Reading a nanobody interface one step at a time

The target, a bacterial DUF2442 domain-containing protein: MSSLRLEDKIRLEKFWIIGGYLHIKTTSGKIIKRHKSISPKLENATKAQLLNFEILGSGIGIHWPDLDEDLSAVFLIYPERFSMPQKKAS

The starting binder, a nanobody of 115 residues: EVQLVESGGGLVQAGESLRLSCAASGSSVRIFLMGWYRQPPGKQREGVAAIDSKGYSIYAESVKGRFAISKANAKNTVYLQMNSLRPEDTAVYYCKVSTYKDDYWGQGTQVTVSS

The site spans target strands bearing Leu56, Ile60, His63 and Asp68 to Ser72, an early loop from Leu6 to Arg11, and a stretch from Val74 to Pro85. All three nanobody CDR loops and part of its framework meet this surface. Residues are numbered sequentially along each chain, not by an antibody scheme. All structures and binding effects here are computed, not measured. Each step mutates the baseline, the best design so far, and mutations always refer to the binder.

Is the T99D variant predicted to bind worse than the baseline? No, better. Thr99 in CDR3 has no steady contact with the target, and Asp99 only grazes target Ile60, so the contacts do not explain the gain. T99D joins the baseline.

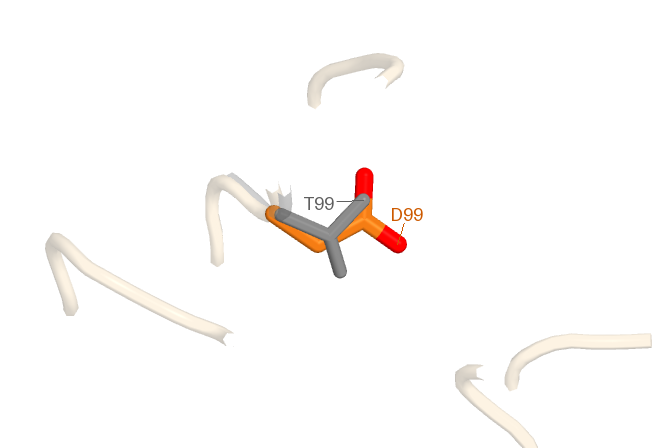
T99D, with no target residue near enough to draw; close-ups show old side chains in gray, new ones in orange and target residues in blue. These views use one predicted model apiece and draw its polar contacts as dashes; the discussion ignores those that don't recur across predictions.

Can Y56M/I58Y/Y100T be regarded as beneficial for binding? No, it is predicted to be highly detrimental, and no reliable pose emerges. In CDR2, Tyr56 rests on target Phe82 and Met84, and Ile58 on Leu4, Leu6, Arg81 and Phe82. In CDR3, Tyr100 hydrogen bonds to target His63 and Asp70. With all three replaced, the blame cannot be assigned.

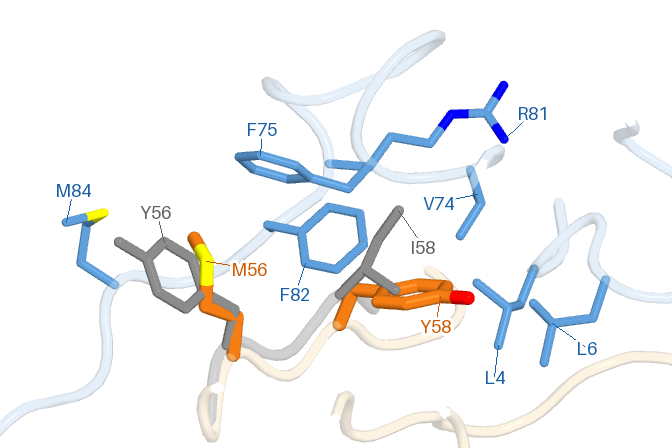
I58Y and Y56M near target Leu6, Arg81, Phe82 and Met84.

Is the I58L variant expected to be worse at binding the target? Yes, it is worse. Leu58 keeps target Arg81 and Phe82 but trades Leu4 and Leu6 for Val74, while binder Leu33 loses target Ser72. The two side chains are isomers, so shape probably matters here.

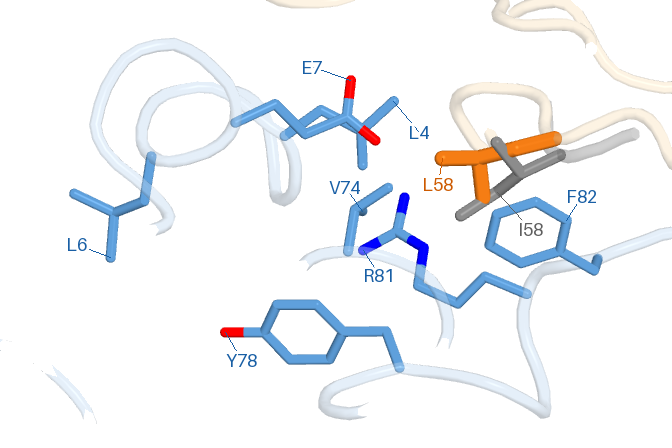
I58L among target Leu4, Leu6, Val74, Arg81 and Phe82.

With K101S, would the binder hold the target more firmly? No, less firmly, by prediction. Both side chains at this CDR3 position merely brush target Gly57. Elsewhere, binder Phe32 and Leu33 lose their packing on target Asp70 and Ser72, respectively, which suggests an indirect effect.

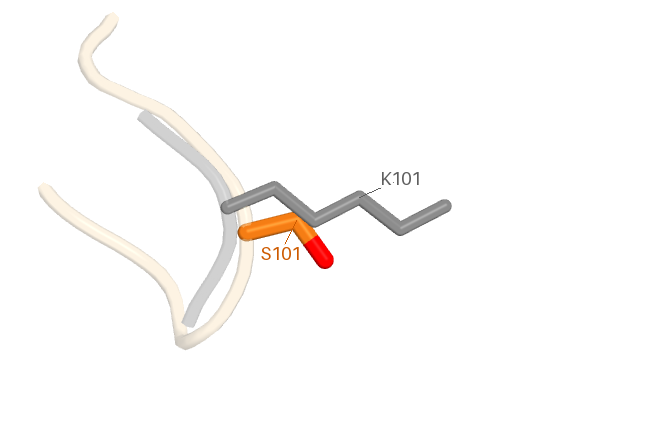
K101S, with no target residue close enough to show.

Is F32N/I58E/Y100L predicted to bind worse than the baseline? Yes, far worse, with no dependable pose. Phe32 in CDR1 normally covers target Leu56, Ile60, Gly61, Asp70 and Ser72. Making it and Ile58 polar plausibly spoils their packing, while Leu100 cannot supply tyrosine's side-chain hydrogen bonds. Their separate costs are unknown.

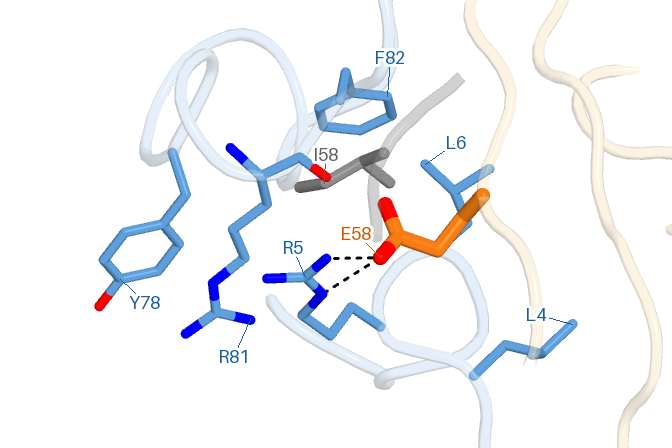
I58E beside target Leu4, Leu6, Arg81 and Phe82.

Can K54P be counted as helpful? No, it is computed to be detrimental. Lys54 in CDR2 forms a salt bridge with target Glu69 and a hydrogen bond to the Asp70 backbone. Proline, uncharged and unable to donate a hydrogen bond, packs on target Leu71 instead. The pose shifts, and despite some new contacts, binder Phe32 loses target Leu56 and Gly61.

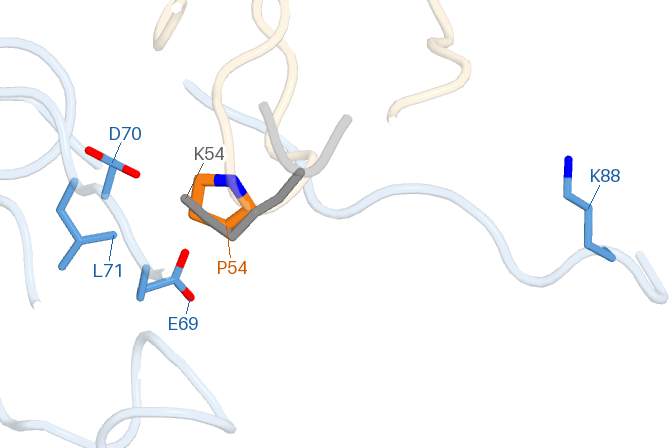
K54P near target Glu69, Asp70 and Leu71.

Is I58Y/K101I/D102Y expected to be worse at binding the target? Yes, it is worse. Tyr58 keeps target Arg81 and Phe82 but misses Leu4 and Leu6. Ile101 skims target Gly57 as lysine does, and Tyr102 gives up the faint touch of Asp102 on target Ile60. This step alone cannot separate the effects.

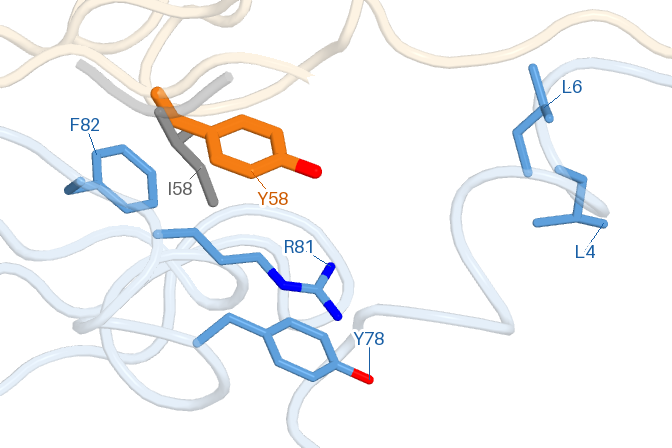
I58Y with target Leu4, Leu6, Arg81 and Phe82.

Would Y100G give a firmer hold? No, the predicted hold is much weaker, and no pose can be trusted. Tyr100 lies against target Leu56, His63 and Asp70, hydrogen bonds to the latter two, and pairs its backbone with Gly57. Glycine removes both ring and hydroxyl and probably loosens the loop.

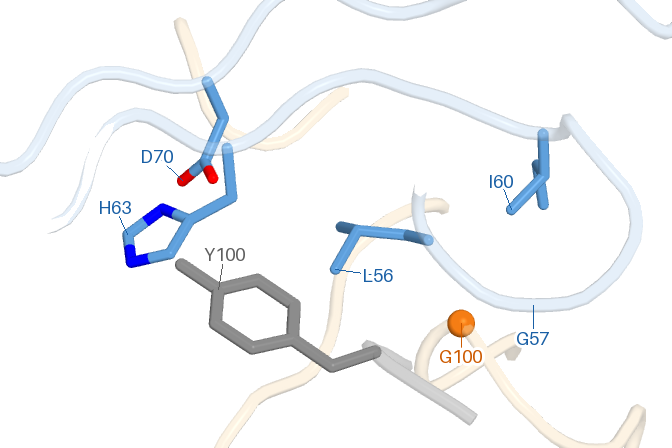
Y100G beside target Leu56, Gly57, His63 and Asp70.

Is the Y100W variant modelled as a worse binder than the baseline? Yes, far worse, again without a reliable pose. Tryptophan is aromatic but bulkier, and it lacks the hydroxyl. Taken with glycine, this suggests that the site needs tyrosine's particular shape and polar tip.

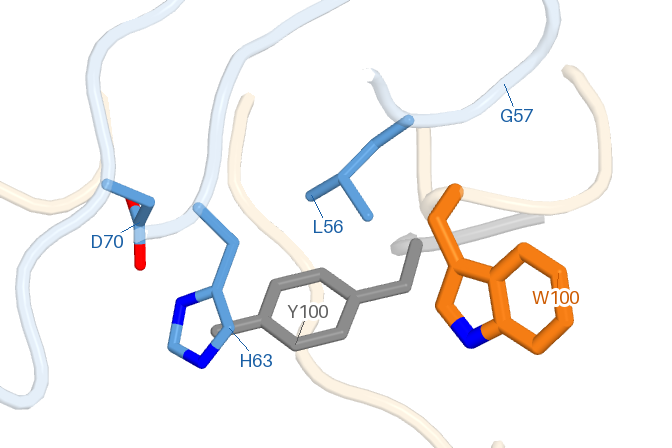
Y100W beside target Leu56, Gly57, His63 and Asp70.

Can D102V be regarded as beneficial for engaging the target? No, the prediction is that it is detrimental. Asp102 in CDR3 hardly reaches target Ile60, and Val102 makes no lasting contact. Binder Arg45 also loses its salt bridge to target Asp8, and binder Leu33 leaves target Ser72. The aspartate may therefore help indirectly.

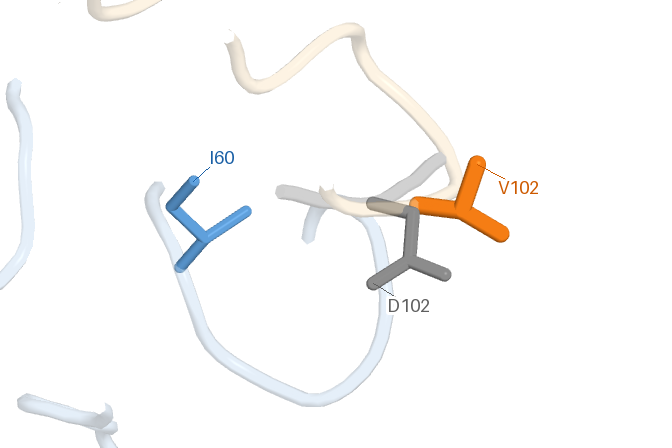
D102V near target Ile60.

Is K54H/I58M/Y100N predicted to be worse at binding the target? Yes, much worse. His54 reduces the salt bridge with target Glu69 to a hydrogen bond, while Met58 swaps target Leu4 for Val74. Asn100 keeps target Leu56 and Gly57 but loses His63 and Asp70. Binder Arg30 gains contacts with those two, apparently without making up for the combined losses.

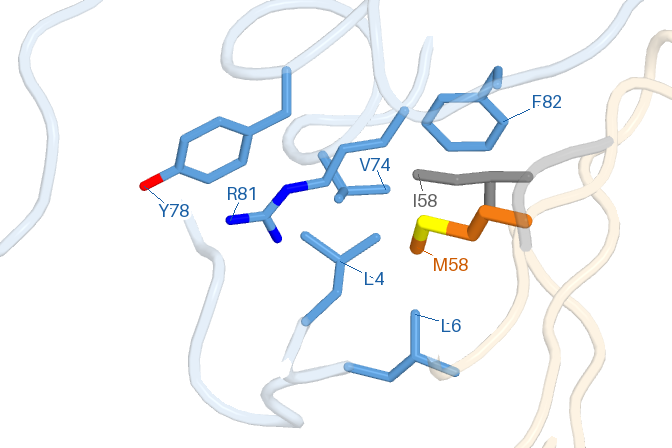
I58M among target Leu6, Val74, Arg81 and Phe82.

Had R30N/F32Y/K54V been made, would the binder grip more firmly? No, far less firmly by computation, and its placement is uncertain. Arg30 in CDR1 pairs with target Asp68 and Asp70, and Lys54 with Glu69. Removing both positive charges from this acidic patch is a likely cause, though the hydroxyl added at position 32 may also interfere.

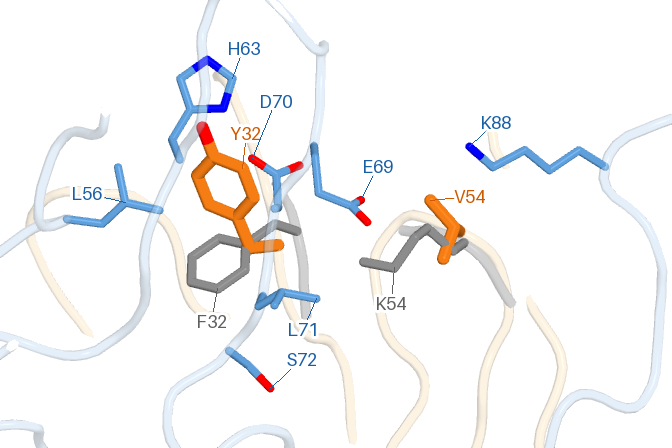
F32Y and K54V, laid onto the earlier design's pose, near target Leu56, Glu69, Asp70 and Ser72.

Is I58Y alone predicted to bind worse than the baseline? No, they are comparable, and the baseline stays. Tyr58 packs on target Leu6, Arg81 and Phe82, exchanging Leu4 for Val74. Since the ring is tolerated, the earlier losses involving I58Y probably depend on its companion mutations.

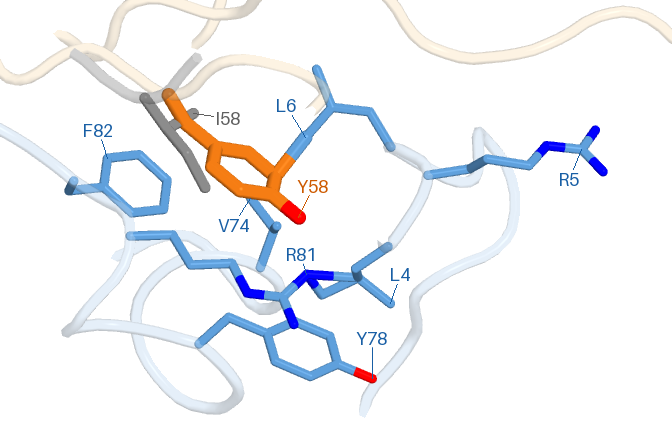
I58Y among target Leu6, Val74, Arg81 and Phe82.

Can D103E be considered an advantage? Yes, it is predicted to be beneficial. Asp103 in CDR3 bridges to target Arg11 in the starting design, but in the baseline it only brushes target Ile60. Glutamate, one carbon longer, restores that salt bridge, probably through its extra reach. Binder Lys54 also gains a salt bridge with target Asp70. D103E is carried forward.

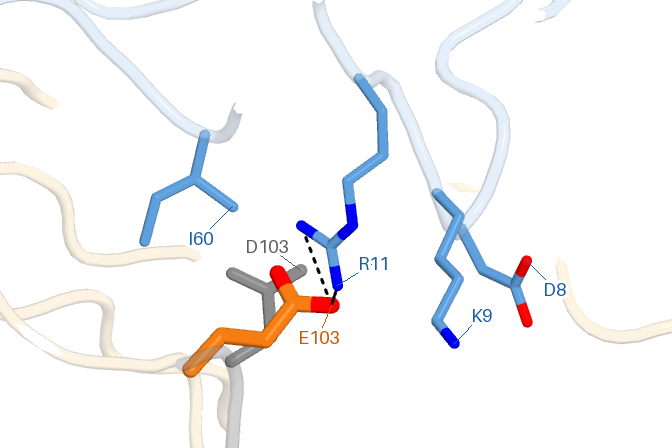
D103E near target Asp8, Lys9, Arg11 and Ile60.

Is the Y56V variant expected to be worse at binding the target? Yes, far worse. Tyr56 spreads over target Phe82, Ser83 and Met84, whereas Val56 meets Val74 and Phe82. The pose shifts, breaking the bonds of binder Ser53 to target Asp70 and binder Arg45 to target Asp8. Valine seems too short for this position.

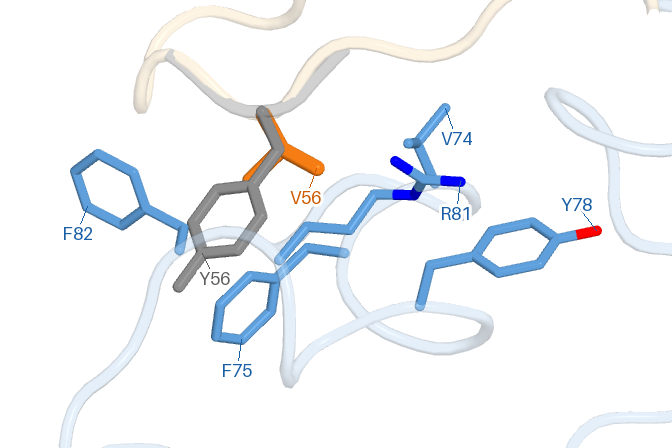
Y56V, with the old binder laid onto the new pose, near target Val74, Phe75 and Phe82.

Would D52Y/Y56H/E103Y tighten the hold? No, it is predicted to weaken it greatly, leaving no credible pose. Asp52 in CDR2 barely meets target Phe82, and a tyrosine there may crowd the interface. His56 offers a smaller ring, and Tyr103 cannot form the salt bridge with target Arg11. Any of these could contribute.

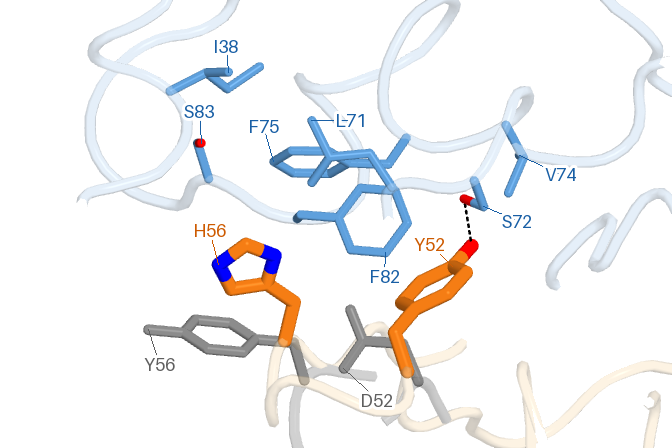
Y56H and D52Y near target Ser72, Val74, Phe75 and Phe82.

Is Y56T/Y100F/E103G modelled as worse than the baseline? Yes, by a wide margin, and the pose moves. Thr56 touches only target Val74, and Gly103 abandons target Arg11. Phe100 keeps target Leu56 and Gly57 but loses His63 and Asp70. That fits a role for the tyrosine hydroxyl without isolating it.

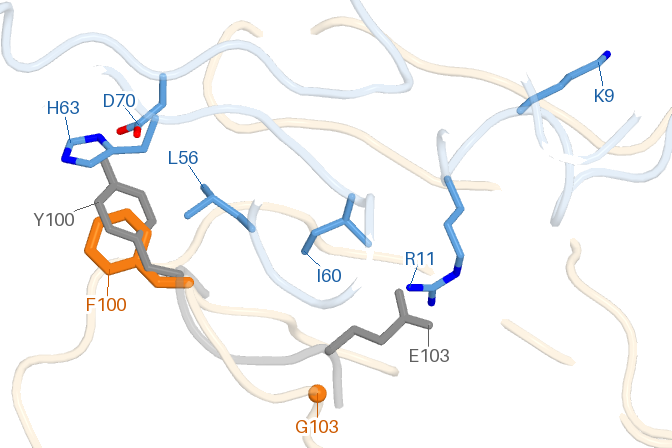
Y100F and E103G with target Arg11, Leu56, His63 and Asp70.

Can V29S/Y56R/K101R be regarded as beneficial for binding? Yes, it is predicted to be beneficial. Arg56 keeps target Phe82 and trades Ser83 and Met84 for Phe75 and Pro85, plausibly because a long side chain with a flat tip packs well against rings. Position 29 in CDR1 makes no steady contact before or after, and Arg101 still just grazes target Gly57. Binder Arg30 gains a salt bridge with target Asp70. No single mutation can take the credit, and all three are kept.

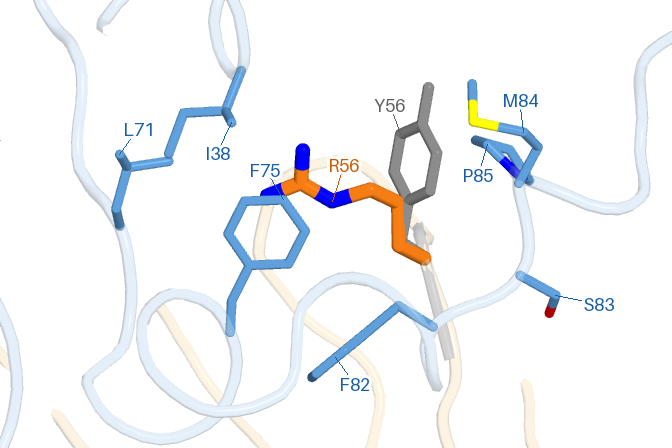
Y56R beside target Phe75, Phe82, Met84 and Pro85.

The best design overall carries V29S/Y56R/T99D/K101R/D103E. It is predicted to bind far better than the start, with a confidently modelled interface.

Its sequence: EVQLVESGGGLVQAGESLRLSCAASGSSSRIFLMGWYRQPPGKQREGVAAIDSKGRSIYAESVKGRFAISKANAKNTVYLQMNSLRPEDTAVYYCKVSDYRDEYWGQGTQVTVSS

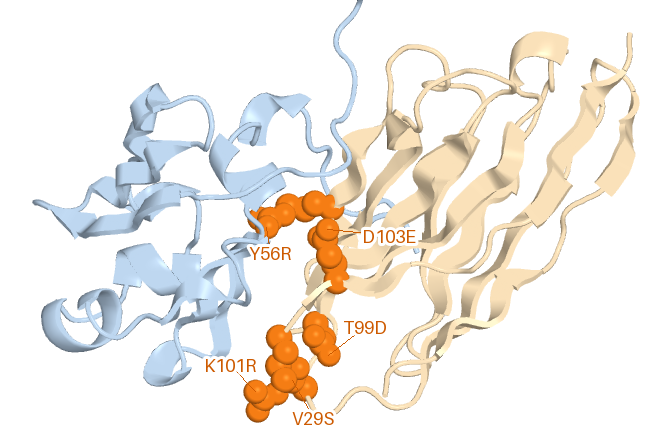
The final complex, with the target in pale blue, the binder in pale orange and side chains that differ from the start as orange spheres.

For this target, the predictions favor tyrosine at binder position 100, against target Leu56, His63 and Asp70, with Phe32 covering the neighboring strand surface. They favor complementary charges: binder Arg30 and Lys54 facing target Asp68 to Asp70, binder Arg45 facing target Asp8, and binder Glu103 reaching target Arg11. Around target Phe82, they favor a long or large side chain at binder position 56, such as arginine or tyrosine, and isoleucine or tyrosine at 58.

At the edge of CDR3, they favor Asp99, Asp102 and a basic residue at 101, although direct contacts do not show why. They argue against replacing Tyr100, shortening position 56, and placing proline at 54 or leucine at 58.